Side-chain changes in a nanobody modelled against ribonuclease P protein component

Target, ribonuclease P protein component: MIRETRLRRREDFQRVLSAGRSKSDSLLILKTAPGSTESSRIGIVTSKKLGCAVVRNRVRRRLREILRKAEIKNSIDAVFIARSSAASVPFAELEASACNLMKRVGLVSS

Starting nanobody, numbered sequentially rather than by an antibody scheme: QVQLQESGGGLVQAGGSLRLSCAVSGSLSSNTAMDWYRQAPGKQRELVASLFSNGDTDYADSVKGRFTITRDNAKNTVYLQMNSLKPEDTAVYYCHADDIDISAGLTIYEYWGQGTQVTVSS

Backbone model:
Amino acid sequence: MIRETRLRRREDFQRVLSAGRSKSDSLLILKTAPGSTESSRIGIVTSKKLGCAVVRNRVRRRLREILRKAEIKNSIDAVFIARSSAASVPFAELEASACNLMKRVGLVSS
Amino acid sequence: QVQLQESGGGLVQAGGSLRLSCAVSGSLSSNTAMDWYRQAPGKQRELVASLFSNGDTDYADSVKGRFTITRDNAKNTVYLQMNSLKPEDTAVYYCHADDIDISAGLTIYEYWGQGTQVTVSS
């Protein structure tokens, strides 16, 4: 299993944000596009309305932990977008949202 | 300075239809999620439908097959067509947008409308 890496370049974020597969719930939006590398690349975008930098970084860390446990398919570029309500929920609720969206958008097998 | 203004709410009998409108004033980026939320008395606000800039849509399970979100780019307006309405659809419906501006370091701007009341009588 090839470990996912981080999506970092602005032009890659733009391409994924404009691409074809999008799913959402009240906590997260997840967008995917075909990747250009064998390993998948995952970006995380947070709103300043989530809170201060400490709060936004906690949401990022929680999403990264969820991703670490997931069986992510190869060669997909994806962006998680944390909506304003994502900061105020328990980890289990954020995990349920992220896992559900990953299944629905096709980032994971089952 | 983006503003969202809902209209089209009202009283309707169960089984009926309404179309809600959300007029958008100002400019949104090419990376926007347009949403409808609703809030029933005594309940948490819930996401009902989403429309993405690429045309993808997503719906809450409770409204799938009955509600349709669309847009008219010429009028800068988003619609929620609500068919086969049930008393449990009674709520204030809110237009919402998350506008992702990648030119400013991946900034997300959030906008809410004031809401429009939908009441479904049995």

All structures and binding outcomes here come from computational prediction, not from measurement.

Trial 1. The starting nanobody, the first template, receives D35F and T57R. Its Asp35, in CDR1, forms a salt bridge with target Arg83, while Thr57, in CDR2, has no stable contact. Predicted binding with these changes worsens, and the template stays. Phe35 lies against target Ile29 and Arg83, and Arg57 finds no lasting partner. Leaving the charged arginine without a polar group at position 35 may be the cost, although neither change is tested alone.

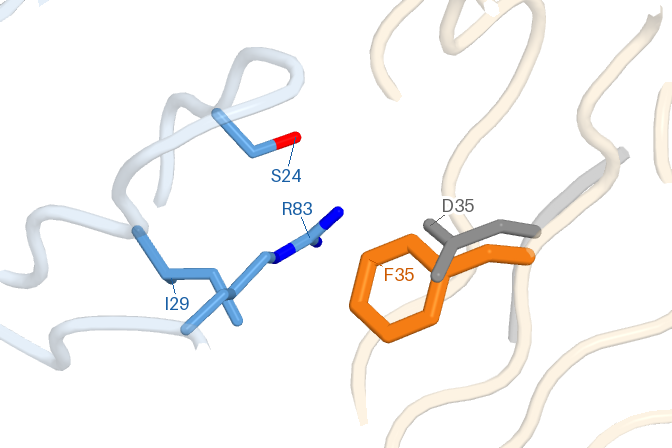
D35F beside target Ser24, Ile29 and Arg83, with the old side chain gray, the new one orange and target residues blue. Each close-up shows one of several predicted models, with close polar atoms joined by dashes; the text follows the consensus of the predictions, so the two can differ.

Trial 2. The changes are S30G, N54D, D56N and I108F. Ser30 grazes target Gln14. In CDR2, Asn54 hydrogen-bonds to the backbone of target Ala19 and Gly20, and Asp56 to that of Ser22. In CDR3, Ile108 rests against target Val45, Thr46, Ser47 and Ile81. With these changes engineered in, the target is expected to find the nanobody a far looser partner. No reliable complex emerges, so contacts cannot explain the result. One possibility is that Asp54, unlike asparagine, cannot donate a hydrogen bond to a backbone carbonyl.

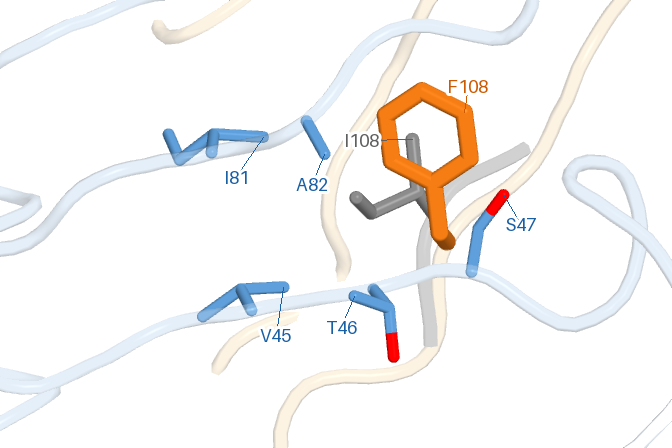
I108F beside target Val45, Thr46, Ser47, Ile81 and Ala82.

Trial 3. D58E is paired with L106A. Asp58, in CDR2, hydrogen-bonds to the backbone of target Ser24 and forms a salt bridge with Arg104; Leu106, in CDR3, covers target Phe13 and Val45. This variant's modelled engagement with the target fades sharply, and its placement is uncertain. Alanine may cover too little of the hydrophobic patch, or the longer glutamate may fit less well than aspartate.

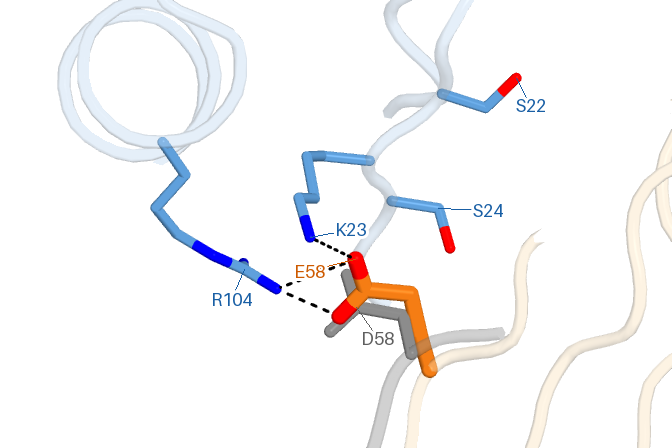
D58E beside target Ser22, Lys23, Ser24 and Arg104.

Trial 4. The changes are F52L and I108L. Phe52, in CDR2, lies across target Ser22, Ser24 and Ile29, and Ile108 contacts the target's Val45 to Ser47 segment and Ile81. Predicted binding worsens greatly. Leu108 retains target Ser47 and Ile81 and adds a main-chain hydrogen bond with Lys48. Leu52 touches target Ser22 to Ser24 but not Ile29, while nearby Ser50, Asn54 and Asp56 of the nanobody lose their original hydrogen bonds in whole or part, and others form. The aromatic ring may help keep CDR2 seated.

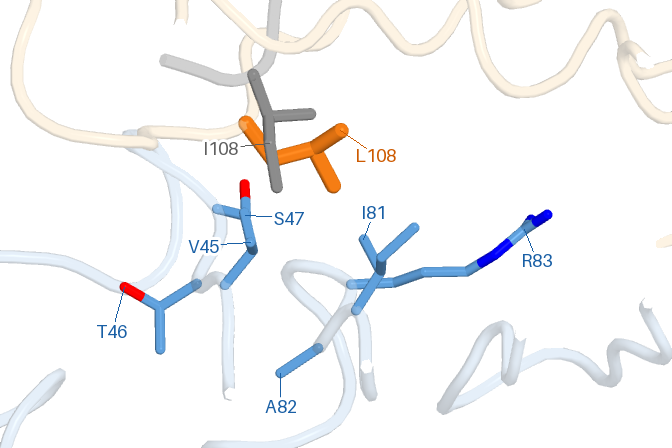
I108L beside target Val45, Thr46, Ser47, Ile81 and Arg83.

Trial 5. D58F accompanies I102D. Asp58 links to target Ser24 and Arg104, and Ile102, in CDR3, leans on target Gln14. The target is predicted to find this nanobody a much looser partner, and the model cannot place it with confidence. Phenylalanine can supply neither the charge nor the side-chain hydrogen bonding of Asp58, a plausible cause, though Asp102 may contribute.

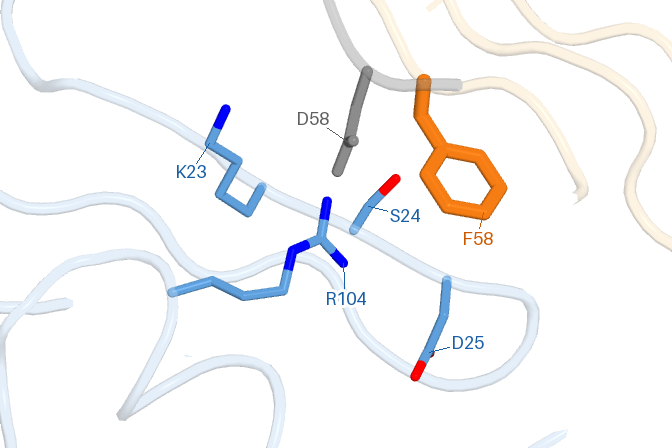
D58F beside target Lys23, Ser24, Asp25 and Arg104.

Trial 6. L106P and I108F alter CDR3, where Leu106 meets target Phe13 and Val45, and Ile108 sits between target Ser47 and Ile81. The variant's computed engagement fades markedly. Pro106 keeps the leucine's partners. Phe108 extends to target Ile29 and Arg83 and makes main-chain hydrogen bonds with Thr46 and Lys48, but CDR2 loses its bonds to the backbone of target Ala19 and Ser22. The larger ring may shift the nanobody, gaining local contact at the expense of the wider fit.

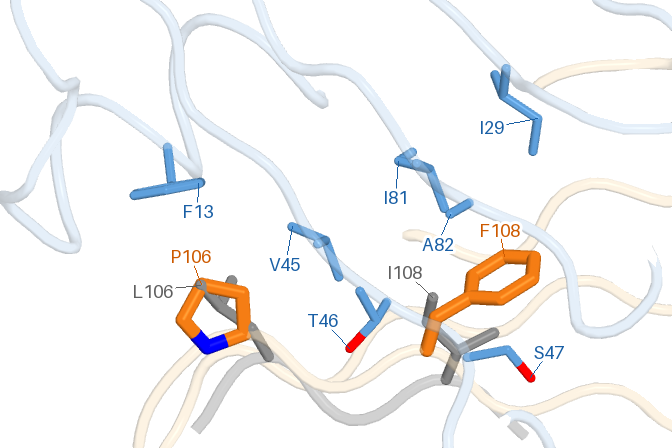
I108F and L106P beside target Phe13, Ile29, Val45, Ser47 and Ile81.

Trial 7. The changes are D58E and I108Q, replacing the acid that pairs with target Arg104 and the hydrophobic side chain that meets target Val45 and Ile81. Binding is predicted to worsen greatly, so the starting design remains the template. Glu58 forms salt bridges with target Lys23 and Arg104 but loses the Ser24 backbone bond. Gln108 hydrogen-bonds to the backbone of target Ala82 and gives up Val45 and Ile81. The new polar links apparently do not repay these losses.

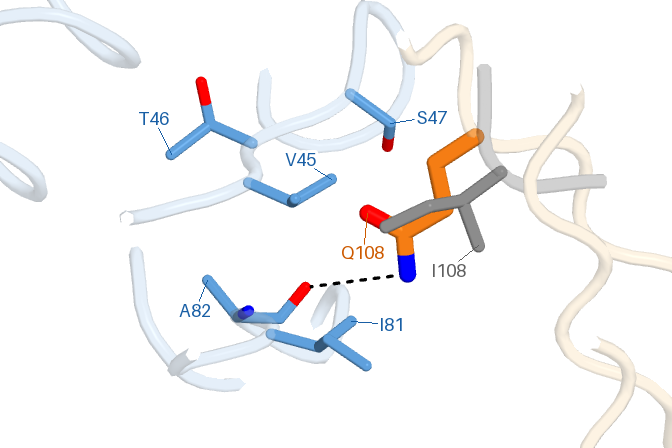
I108Q beside target Val45, Ser47, Ile81 and Ala82.

Trial 8. S53N, D56E, I102T and I108L are made together. Ser53 has no persistent partner, Asp56 bonds to the backbone of target Ser22, Ile102 touches target Gln14, and Ile108 meets target Val45 to Ser47 and Ile81. The target is expected to find this nanobody a tighter partner, and it becomes the template. Asn53 hydrogen-bonds to target Lys31 and the Leu17 backbone. Glu56 keeps the Ser22 bond and reaches target Arg21, while Thr102 bonds to target Gln14 and, through its backbone, Arg10. Leu108 pairs its main chain with target Thr46 and Lys48 while still touching Ile81. The added hydrogen bonds probably help collectively; I108L also occurs in trial 4, so it does not ensure a gain.

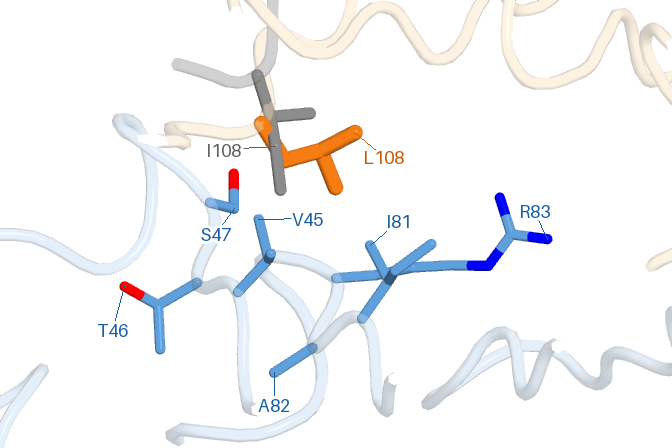
I108L beside target Val45, Thr46, Ser47, Ile81 and Ala82.

Trial 9. The new template receives F52P and Y109F. Here Phe52 spans target Ser22, Lys23 and Ser24, and Tyr109, in CDR3, lies along target Lys48. Predicted engagement fades steeply. Pro52 reaches only target Ser22, Phe109 scarcely meets Lys48, and the nanobody's Asn53 and Glu56 lose their bonds to the target backbone. Proline likely both shrinks the contact surface and distorts CDR2.

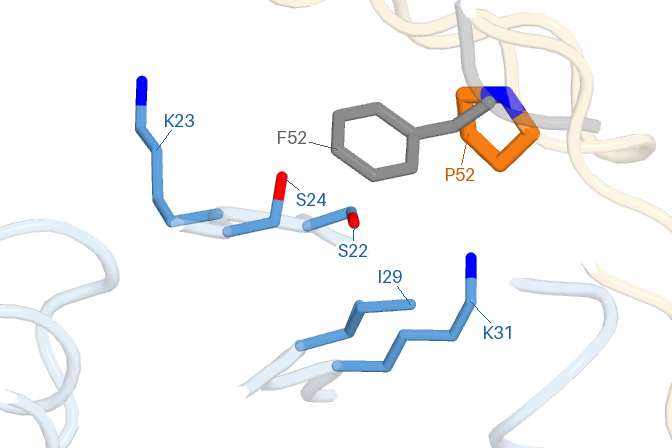
F52P beside target Ser22, Lys23, Ser24 and Ile29.

Trial 10. F52R is combined with D98E. Phe52 covers target Ser22 to Ser24, while Asp98, in CDR3, touches target Ile29 and forms a salt bridge with Arg83. Modelled binding worsens greatly, with no dependable arrangement of the complex. Arg52 would bring positive charge near target Lys23 and Lys31, which may be repulsive, but its effect cannot be separated from that of Glu98.

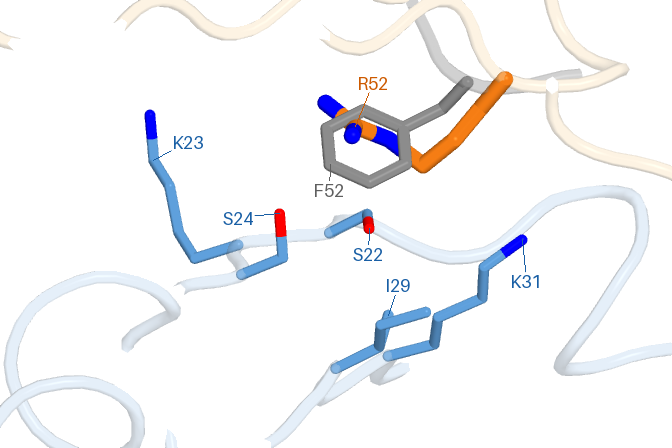
F52R beside target Ser22, Lys23, Ser24, Ile29 and Lys31.

Trial 11. The changes are D35Q, S50I, E56L and S103Y. Asp35 pairs with target Arg83, Ser50 hydrogen-bonds to target Ser24, Glu56 engages target Arg21 and Ser22, and Ser103 brushes target Arg10. The target is predicted to find this an essentially unchanged partner, and the template is kept. Gln35 still hydrogen-bonds to Arg83, and Tyr103 lies against and bonds to Arg10, whereas Ile50 and Leu56 make only glancing contact. Gains in CDR3 may offset losses in CDR2.

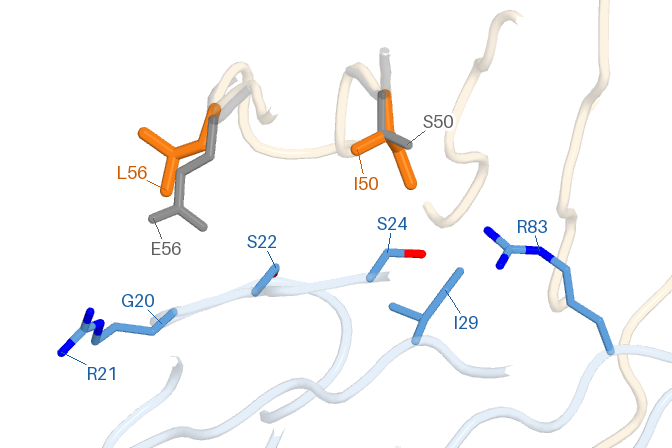
E56L and S50I beside target Gly20, Arg21, Ser22, Ser24, Ile29 and Arg83.

Trial 12. F52L joins I100F, L106G and T107S. Phe52 rests on target Ser22 to Ser24. In CDR3, Ile100 contacts target Leu17, Val45 and Ile81, Leu106 meets Phe13, and Thr107 meets Lys48. Computed engagement fades drastically, leaving no trustworthy complex to inspect. Phe100 could crowd the hydrophobic patch while Gly106 uncovers it and loosens the loop, and the ring at position 52 is again missing.

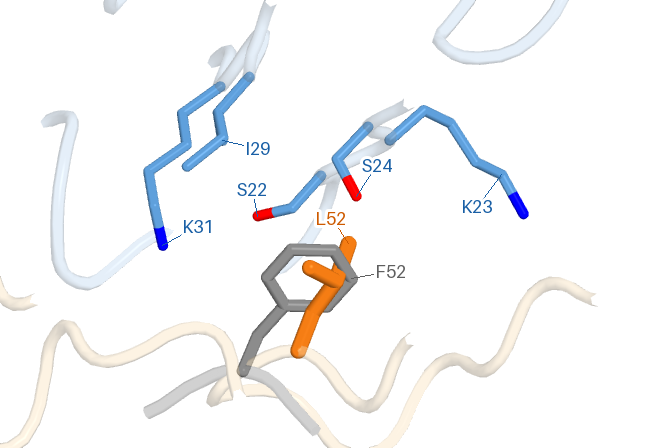
F52L beside target Ser22, Lys23, Ser24 and Ile29.

Trial 13. The changes are T32V and D98N. Thr32, in CDR1, only skims target Ile29, Lys31 and Ile81; Asp98 contacts target Ile29 and Arg83. Predicted binding improves, and both changes enter the template. Val32 settles against target Leu17, while Asn98 keeps Ile29 and trades the Arg83 salt bridge for a hydrogen bond. Replacing a hydroxyl with a methyl probably suits the nonpolar leucine, and a neutral amide may sit more easily beside isoleucine.

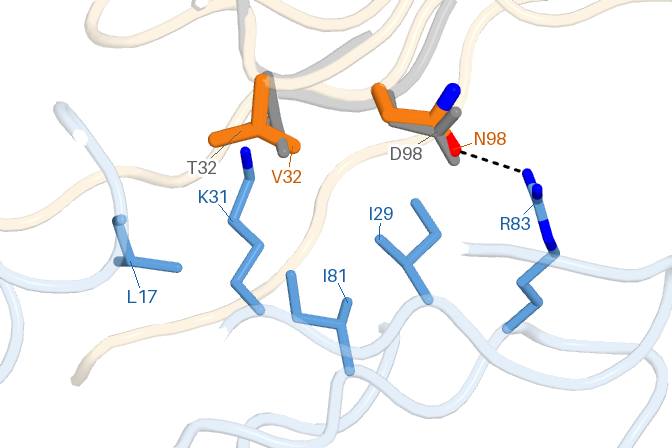
D98N and T32V beside target Leu17, Ile29, Lys31, Ile81 and Arg83.

Trial 14. D99L and L106P are introduced into CDR3. Asp99 has no regular contact, and Leu106 touches target Phe13. The target is expected to find this variant a tighter partner, and both changes are carried forward. Pro106 meets target Phe13 and Val45, the nanobody's Asp58 regains its bond to the target Ser24 backbone, and Leu99 makes no consistent contact. Proline may stiffen the loop usefully, but it also appears in the poorer trial 6, so any benefit seems to depend on its neighbours.

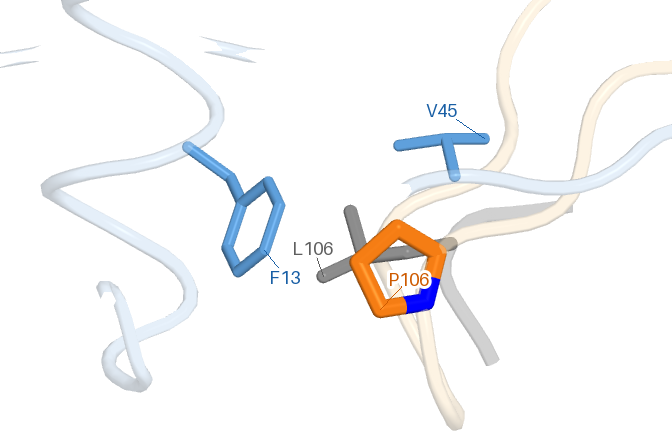
L106P beside target Phe13 and Val45.

Trial 15. The changes are V32L, E56N, N98Y and Y109D. Val32 contacts target Leu17 and Lys31, Glu56 target Arg21 and Ser22, Asn98 target Ile29 and Arg83, and Tyr109 target Lys48. Predicted engagement fades sharply, and the template stands. Leu32 loses steady contact, Asn56 only grazes target Gly20, and Tyr98 keeps Ile29 but not the Arg83 bond. Asp109 gains a salt bridge with Lys48, which apparently cannot offset these losses.

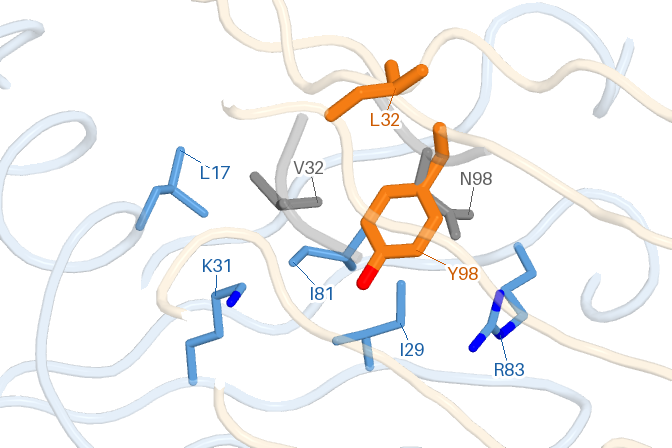
N98Y and V32L beside target Leu17, Ile29, Lys31, Ile81 and Arg83.

Trial 16. S50R is paired with L108R. Ser50 hydrogen-bonds to target Ser24; Leu108 touches target Ser47 and Ile81 and bonds through its main chain to Thr46 and Lys48. Modelled binding worsens greatly, and no convincing complex forms. Both arginines would add bulk and positive charge near target Arg83, which probably disfavors them.

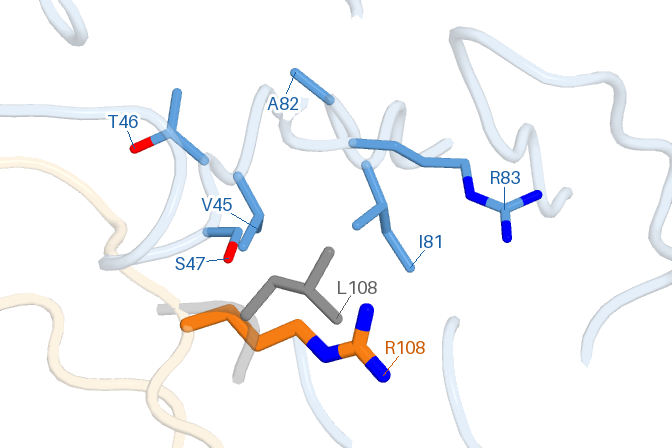
L108R beside target Val45, Ser47, Ile81 and Arg83.

The best design overall is the template from trial 14, carrying T32V, S53N, D56E, D98N, D99L, I102T, L106P and I108L. Its interface is confidently modelled, and it is predicted to bind far better than the start.

Final sequence: QVQLQESGGGLVQAGGSLRLSCAVSGSLSSNVAMDWYRQAPGKQRELVASLFNNGETDYADSVKGRFTITRDNAKNTVYLQMNSLKPEDTAVYYCHANLIDTSAGPTLYEYWGQGTQVTVSS

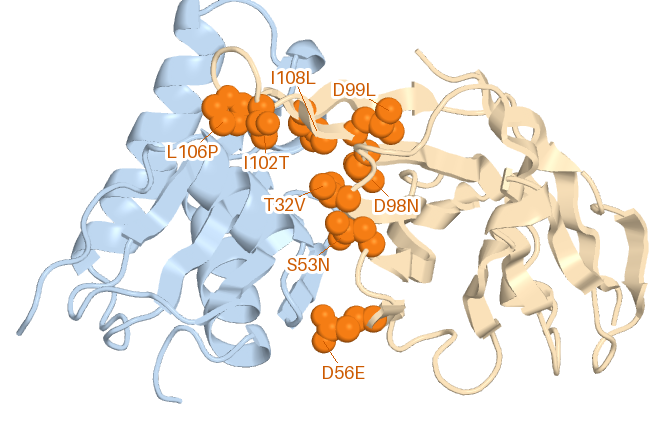
The final complex, with the target pale blue, the nanobody pale orange and side chains that differ from the start as orange spheres.

The predictions favor moderately sized nonpolar side chains on the target's hydrophobic patch: Val32, Ile100, Pro106 and Leu108 together cover target Phe13, Leu17, Val45 and Ile81, with the main chain of Leu108 bonded to Thr46 and Lys48. Along target Gly20 to Ser24, they favor aromatic Phe52 surrounded by polar Ser50, Asn54, Glu56 and Asp58, the last also pairing with target Arg104. Asn53 and Thr102 add hydrogen bonds to target Lys31 and Gln14, and Glu110 to target Ser47 and Ser84. Target Arg83 appears to want polar partners at positions 35 and 98, though not necessarily charged ones at both.

The predictions disfavor replacing Phe52 or Asp58, shrinking position 106 to alanine or glycine, placing aromatic or polar residues at 108, and adding arginine against this basic surface. Because every trial combines changes, these preferences remain inferences about individual positions.